The target is a DUF2251 domain-containing protein from the Terrabacteria group.

Target sequence: MSHQEESFVVDSLSPDGKWLCVFEDDGETGYLYFCPMDTAGEMQGIADALWIYNQISPSIFECEKVHIIWSEDSLKAILIVDGEGWGMFDLSRRRKLSAPRIDNSIVSIPLETWNDGIQPQQGEPLNFEVTNE

Starting nanobody, numbered sequentially along the chain: EVQLVESGGGLVQPGGSLRLSCAASGFTRLPYIRGWFRQAPGQEREFVALIRIFSGRPDYSDSARGRFTISRDNAKNTVYLQMNSLKPEDTGVYFCAASTTGGLRLVEDVDYWGQGTQVTVSS

Predicted starting complex, target first:
Amino acid sequence: MSHQEESFVVDSLSPDGKWLCVFEDDGETGYLYFCPMDTAGEMQGIADALWIYNQISPSIFECEKVHIIWSEDSLKAILIVDGEGWGMFDLSRRRKLSAPRIDNSIVSIPLETWNDGIQPQQGEPLNFEVTNE
Amino acid sequence: EVQLVESGGGLVQPGGSLRLSCAASGFTRLPYIRGWFRQAPGQEREFVALIRIFSGRPDYSDSARGRFTISRDNAKNTVYLQMNSLKPEDTGVYFCAASTTGGLRLVEDVDYWGQGTQVTVSS
């Protein structure tokens, strides 16, 4: 029996160490966050956030594997939930994309989108914050 | 290596305000849940407030709700506790606390403690 409300969190550091991508279900919503890292390896705030869901059933805690994958060049990151892509950041295209909904169900981001990058008319522009100093 | 460093404690009159700060360093990434506990003389440490670093969603103890506000500045890796309408019963040592996993309401949830900062509310 839980004595407190729990958050679900997974993260992944980019191969070049410049970015941390974080998924959090805070008990109300699931969001994927994109965070710059300094040269000492410390997080320097939240540069952007991508809504994934308001609620899911069954709970994210019931999922078998939830993780974030980076491209080797550190320019793309994707949230994978039980083999499905639920949210993606693309730095070279400067866009982000949540998985689409069909009949109120999350439909995986296609492998083509991961391979080719988020196309200009898909998703949303990155909300890139320049000044943290 | 990992450190949580509190500041902002002091002596204040009833009805006054204080702002506590807790800076984090030595992490490759911040603990996801940050917060505050307090301990009055002869008492156990008790939960005051927590904040989820990424969403910013806070939770409060019953005694803190309405008077205290927890906030964060992720660029500075710092969490704040704004304490207003202070009462003598708020007197105690305030400890910054952090968890790398899902909760922070219980002492057993805490993975890292700060050194504590004294808050004294007295005429």
């Amino acid at each position: 029996m839980s004595h407190q409300e729990e958050s679900f969190v997974v993260d992944s550091l980019s191969p070049d160490g410049k970015w941390l991508c974080v998924f959090e279900d805070d008990g109300e919503t699931g969001y994927l966050y994109f965070c710059p890292m300094d040269t000492a390896g410390e997080m320097q705030g939240i540069a952007d956030a991508l809504w994934i869901y308001n609620q899911i059933s069954p709970s994210i805690f019931e999922c078998e594997k939830v993780h974030i994958i980076w491209s080797e060049d550190s320019l793309k990151a994707i949230l994978i939930v039980d083999g499905e892509g639920w949210g993606m950041f693309d730095l070279s295209r400067r866009r982000k994309l949540s998985a689409p909904r069909i009949d109120n169900s999350i439909v995986s981001i296609p492998l083509e989108t991961w391979n080719d990058g988020i196309q200009p008319q898909q998703g949303e522009p990155l909300n890139f914050e320049v000044t943290n100093e | 290596e990992v450190q949580l460093v509190e500041s902002g404690g002091g002596l204040v009159q009833p009805g006054g305000s204080l702002r506590l700060s807790c800076a984090a360093s030595g992490f490759t990434r911040l603990p996801y849940i940050r917060g505050w506990f307090r301990q009055a003389p002869g008492q156990e440490r008790e939960f005051v407030a927590l904040i989820r670093i990424f969403s910013g969603r806070p939770d409060y103890s019953d005694s803190a709700r309405g008077r205290f506000t927890i906030s964060r500045d992720n660029a500075k890796n710092t969490v704040y506790l704004q304490m207003n309408s202070l009462k003598p019963e708020d007197t105690g040592v305030y400890f910054c606390a952090a968890s790398t996993t899902g909760g922070l309401r219980l002492v057993e949830d805490v993975d890292y403690w700060g050194q504590g900062t004294q808050v004294t509310v007295s005429s």

All structures and binding outcomes here are computed predictions, not measurements.

Problem: In the binder's CDR1 loop, Gly26 makes a backbone hydrogen bond to the target's Glu42. What does Gly26 to Ile do?

Solution: Predicted affinity is about unchanged, so glycine stays. Isoleucine only grazes Glu42, and its side chain seems to add nothing useful.

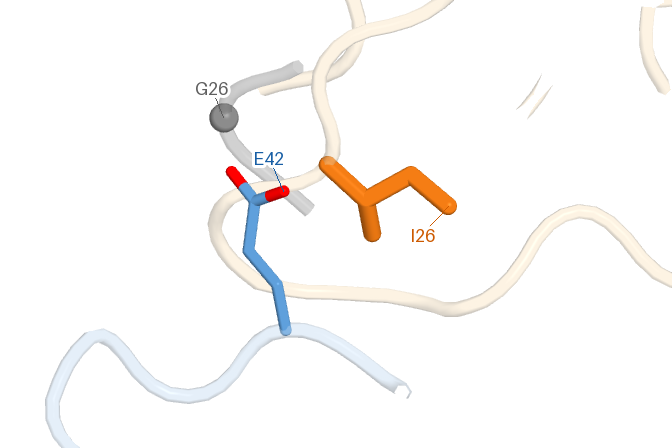
Gly26 to Ile near target Glu42, with the old residue in gray, the new in orange and the target's in blue. Here and below, any dashes link polar atoms that lie close in one sampled model; some don't hold up in repeat predictions, and the text doesn't count them.

Problem: Gly103 in CDR3 has no lasting contact with the target. How does Gly103 to Arg fare?

Solution: It outperforms the start in silico and is carried forward. Arginine lies against target Glu6 and forms a salt bridge with it. That charge pairing probably outweighs the loss of packing between binder Arg29 and target Asp11.

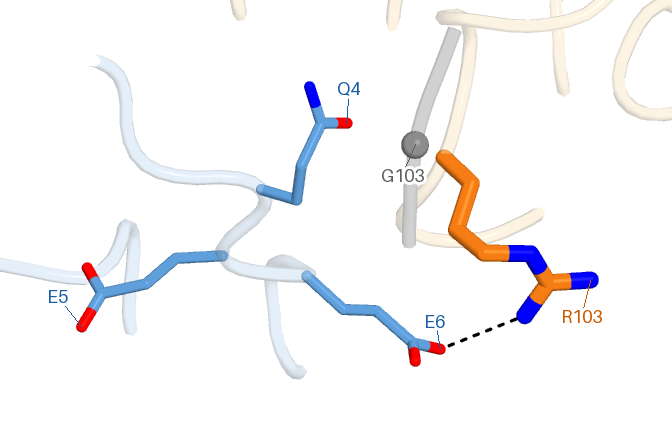
Gly103 to Arg, with target Gln4, Glu5 and Glu6.

Problem: Phe54 in CDR2 nestles among target Val22, Tyr33, Cys35, Met43 and Ile46. What follows from Phe54 to Val?

Solution: Predicted affinity falls sharply, and the binder can no longer be placed reliably. Valine is probably too small to cover this hydrophobic patch.

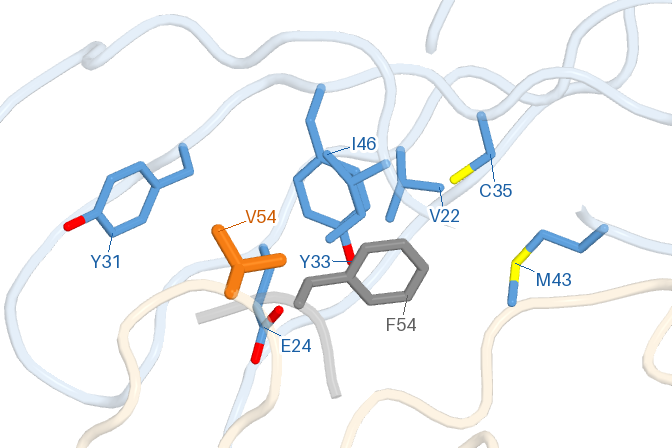
Phe54 to Val, with target Val22, Tyr33, Cys35, Met43 and Ile46.

Problem: Tyr32 in CDR1 touches target Val9 and Asp11 and hydrogen-bonds to the latter. What about Tyr32 to Trp?

Solution: The modelled interaction gets weaker. Tryptophan keeps the Val9 contact but loses Asp11, suggesting that tyrosine's hydroxyl matters alongside its ring.

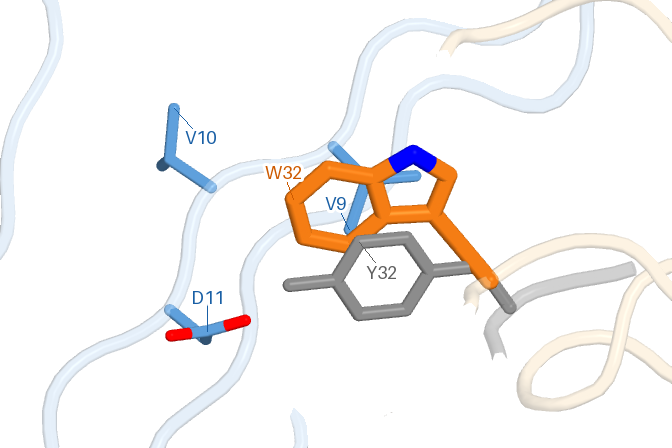
Tyr32 to Trp, with target Val9, Val10 and Asp11.

Problem: Arg52 in CDR2 hydrogen-bonds to target Ser7 and rests against Asp26. What is the effect of Arg52 to Asn?

Solution: This step is computed to be strongly unfavorable and yields no dependable binding arrangement. Shorter and uncharged, asparagine probably cannot reach both partners or complement the acidic surface.

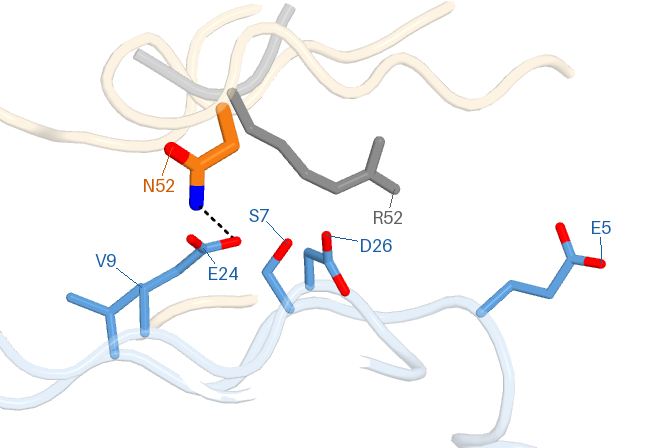
Arg52 to Asn, with target Ser7, Glu24 and Asp26.

Problem: Arg57 in CDR2 lies along target Asp26 and Glu28, hydrogen-bonding to the first's backbone and forming a salt bridge with the second. How does Arg57 to Glu compare?

Solution: It is far inferior by the score. Glutamate gives up those contacts and puts a negative charge near Asp26, which likely repels it.

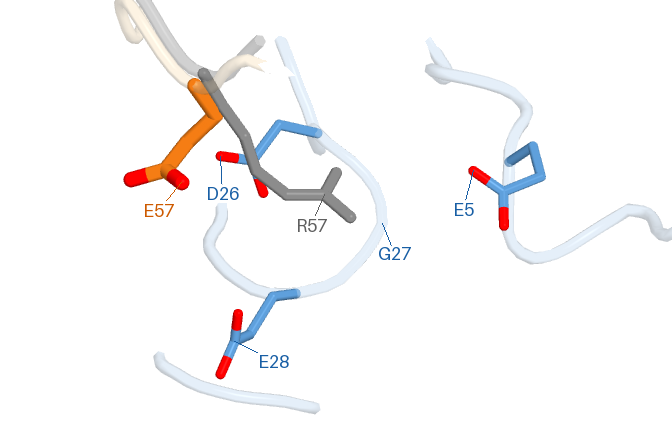
Arg57 to Glu, with target Asp26, Gly27 and Glu28.

Problem: Ser55 in CDR2 sits against target Asp26 and hydrogen-bonds to it and to Glu24, which also bonds to the serine's backbone. What happens with Ser55 to Tyr?

Solution: The variant underperforms badly in silico, and its position on the target is uncertain. A bulky ring probably cannot fit where the small hydroxyl meets both acids.

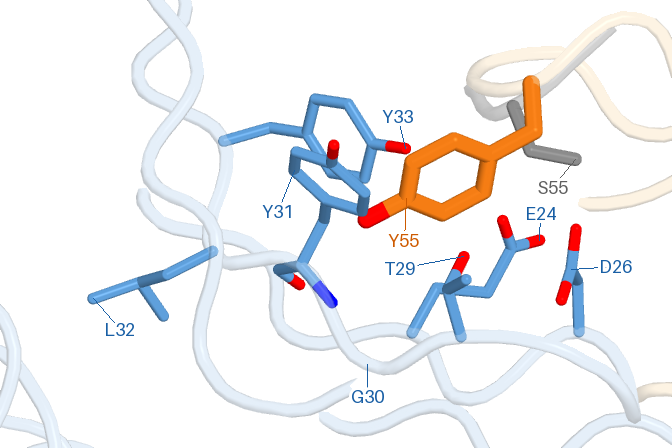
Ser55 to Tyr, overlaid on the earlier design's pose, with target Glu24, Asp26 and Tyr33.

Problem: Val107 in CDR3 makes no consistent target contact. Does Val107 to Pro matter?

Solution: The step is computed to be roughly neutral, and valine stays. Proline does not engage the target either, which may explain the tolerance.

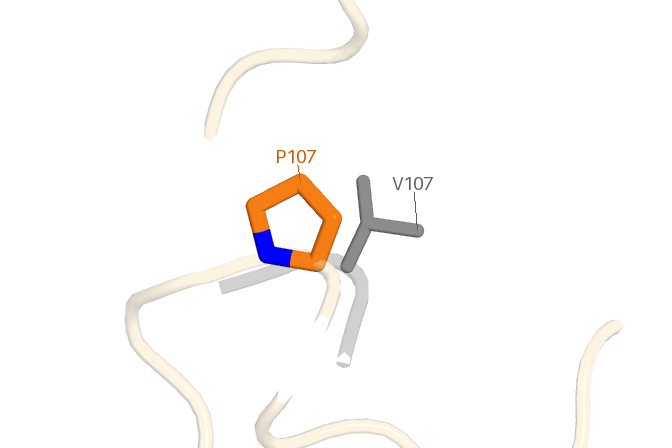
Val107 to Pro, with no target residue near enough to draw.

Problem: Leu30 in CDR1 leans on target Leu20 and Met43. What comes of Leu30 to Val?

Solution: Predicted affinity rises, and Val30 joins Arg103 in the best design so far. Valine itself holds no stable contact, but binder Tyr32 now reaches target Val22. The smaller residue may let the loop settle more favorably.

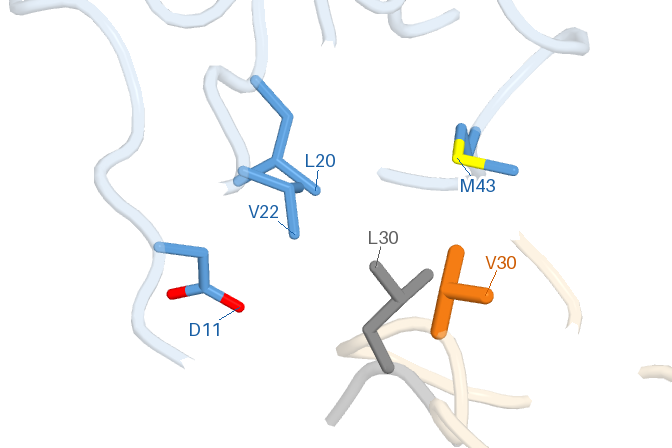
Leu30 to Val, with target Asp11, Leu20, Val22 and Met43.

Problem: Binder Arg57 now has salt bridges to both target Asp26 and Glu28. What does Arg57 to Tyr bring?

Solution: The modelled interaction weakens. Tyrosine instead touches and hydrogen-bonds to target His3. Binder Ser55 loses its bond to Asp26, and binder Tyr32 shifts its packing from target Val22 to Asp11. As with glutamate, losing the positive charge is a likely cost.

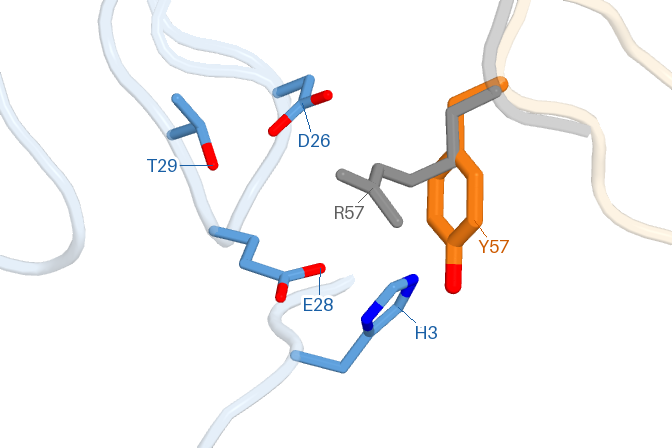
Arg57 to Tyr, with target His3, Asp26 and Glu28.

Problem: Pro31 in CDR1 has no regular partner on the target. How does Pro31 to Ile turn out?

Solution: It is superior by the score and is kept. Isoleucine has no regular partner either, but neighboring Val30 now rests on target Asp11 and Leu20. Replacing the rigid proline may free the backbone to bring that neighbor into place.

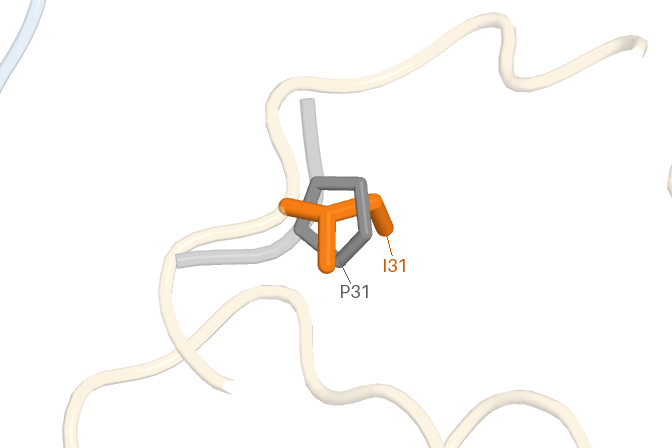
Pro31 to Ile, with no target residue within drawing range.

Problem: Gly102 in CDR3 shares a backbone-to-backbone hydrogen bond with target Ser7. What results from Gly102 to Ser?

Solution: Predicted affinity falls. Serine touches Ser7 and bonds to its backbone, but the pairing of the two main chains is gone. Binder Arg52 gains a bond to the backbone of target Glu5, while binder Tyr32 loses target Val22. Glycine probably allows the closer approach.

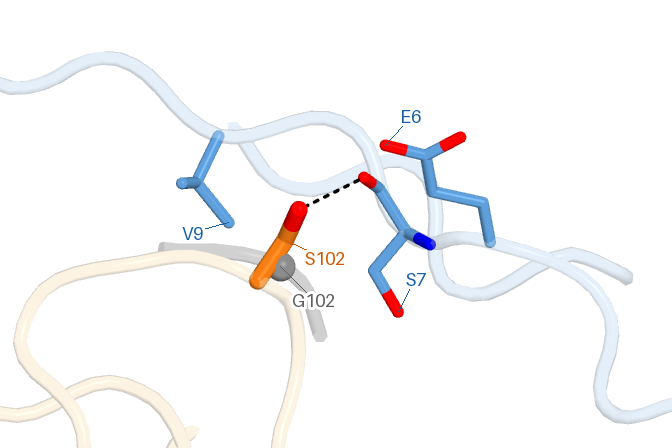
Gly102 to Ser, with target Glu6, Ser7 and Val9.

Problem: Binder Phe54 still covers target Val22, Tyr33, Cys35, Met43 and Ile46. How does Phe54 to Ile do?

Solution: The modelled interaction gets much weaker. Isoleucine retains Tyr33, Met43 and Ile46 but misses Val22 and Cys35. Binder Gly26 also loses its bond to target Glu42, and binder Val30 leaves target Asp11. Together with the valine result, this suggests that the patch needs a broad ring as well as hydrophobicity.

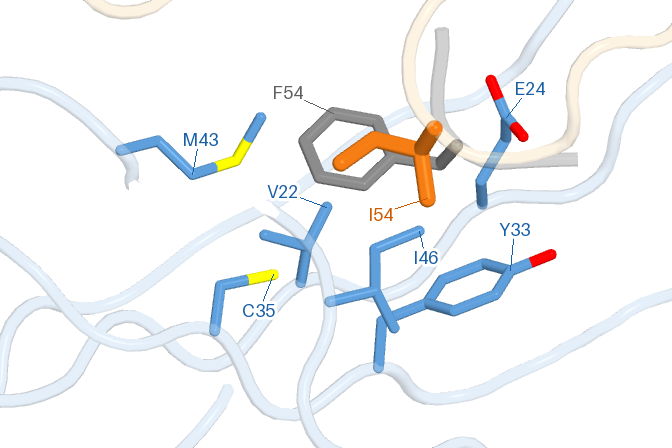
Phe54 to Ile, with target Val22, Tyr33, Cys35, Met43 and Ile46.

Problem: Binder Val30 contacts target Asp11 and Leu20. Where does Val30 to Tyr lead?

Solution: It underperforms the best design so far in silico. Tyrosine only brushes Asp11, and contacts shift along CDR1. Binder Thr28 replaces Gly26 in bonding to target Glu42, binder Arg29 forms a salt bridge with Asp11, and binder Tyr32 loses target Val22. Since leucine also trails valine, a compact side chain seems to fit best.

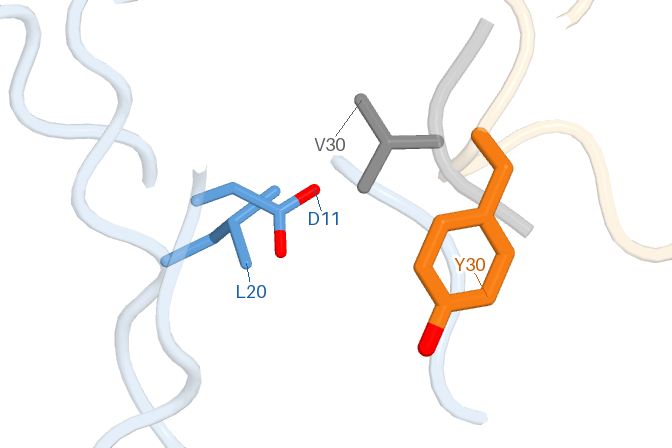
Val30 to Tyr, with target Asp11 and Leu20.

Problem: Binder Arg103 meets target Glu6 through packing and a salt bridge. What does Arg103 to Phe change?

Solution: The substitution is computed to be unfavorable. The ring touches Glu6 and also target Phe61, but this apparently does not repay the lost salt bridge.

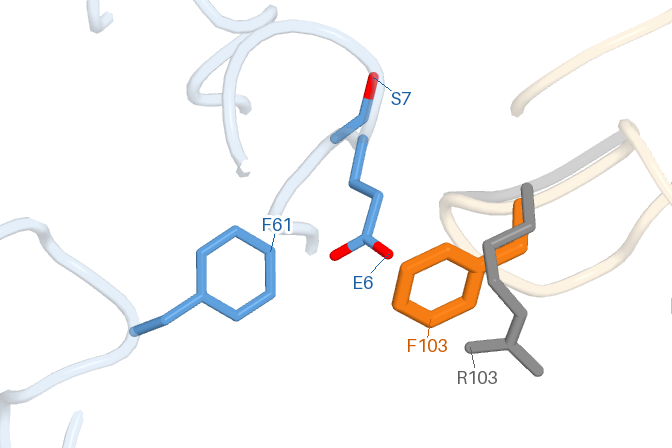
Arg103 to Phe, with target Glu6, Ser7 and Phe61.

Problem: Starting from the same pairing with target Glu6, how does Arg103 to His fare?

Solution: It is inferior by the score. Histidine stays against Glu6 without a salt bridge, probably because it is shorter and mostly uncharged.

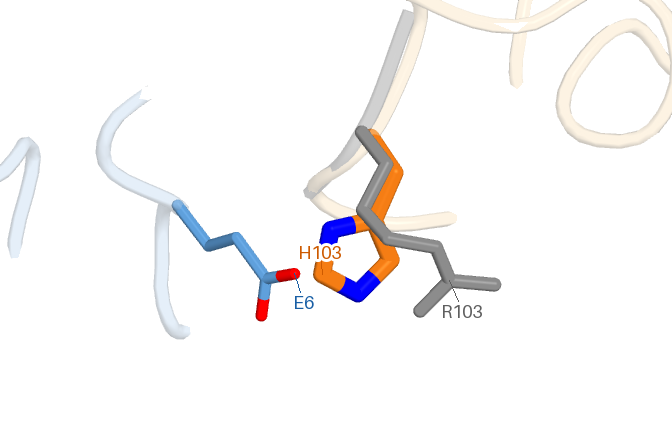
Arg103 to His, with target Glu6.

Problem: Arg105 in CDR3 forms a salt bridge with target Glu5. What follows from Arg105 to Gln?

Solution: Predicted affinity holds about level, and arginine stays. Glutamine scarcely reaches Glu5, so this salt bridge appears to contribute little.

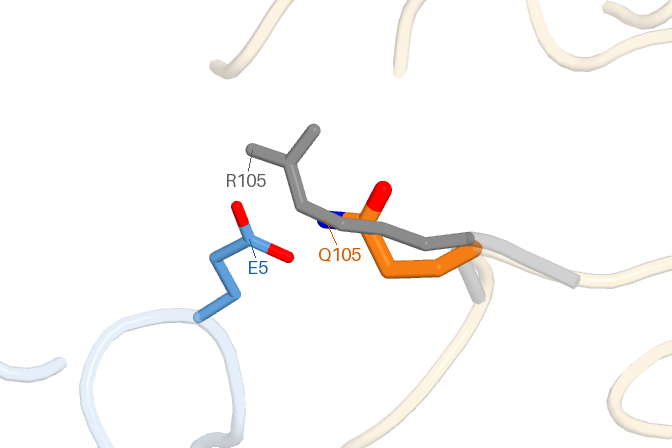
Arg105 to Gln, with target Glu5.

The best design overall combines Leu30 to Val, Pro31 to Ile and Gly103 to Arg. It far outperforms the start in silico, and its interface is predicted with confidence.

Final sequence: EVQLVESGGGLVQPGGSLRLSCAASGFTRVIYIRGWFRQAPGQEREFVALIRIFSGRPDYSDSARGRFTISRDNAKNTVYLQMNSLKPEDTGVYFCAASTTGRLRLVEDVDYWGQGTQVTVSS

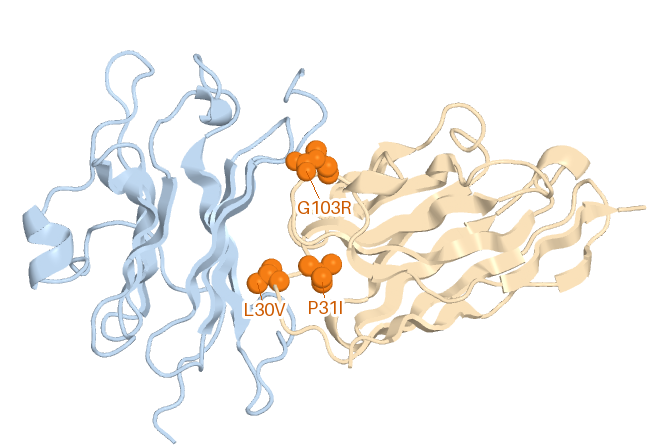
The final complex, with the target in pale blue, the binder in pale orange and the side chains that differ from the start as orange spheres.

The predictions favor a binder that covers the hydrophobic patch around target Val22, Tyr33, Cys35, Met43 and Ile46 with Phe54, and meets the nearby acids with positive charges and hydrogen bonds. Binder Arg52 suits target Ser7 and Asp26, Arg57 suits target Asp26 and Glu28, and Arg103 suits target Glu6. Hydroxyls serve well at binder Ser55, beside target Glu24 and Asp26, and at binder Tyr32, beside target Asp11.

For loop fit, the predictions prefer glycine at binder position 102, compact valine at 30 and isoleucine over proline at 31, while the substitutions tried at 26, 105 and 107 make little difference. They argue most strongly against smaller aliphatic residues at 54, a bulky ring at 55, a short neutral side chain at 52 and a negative charge at 57.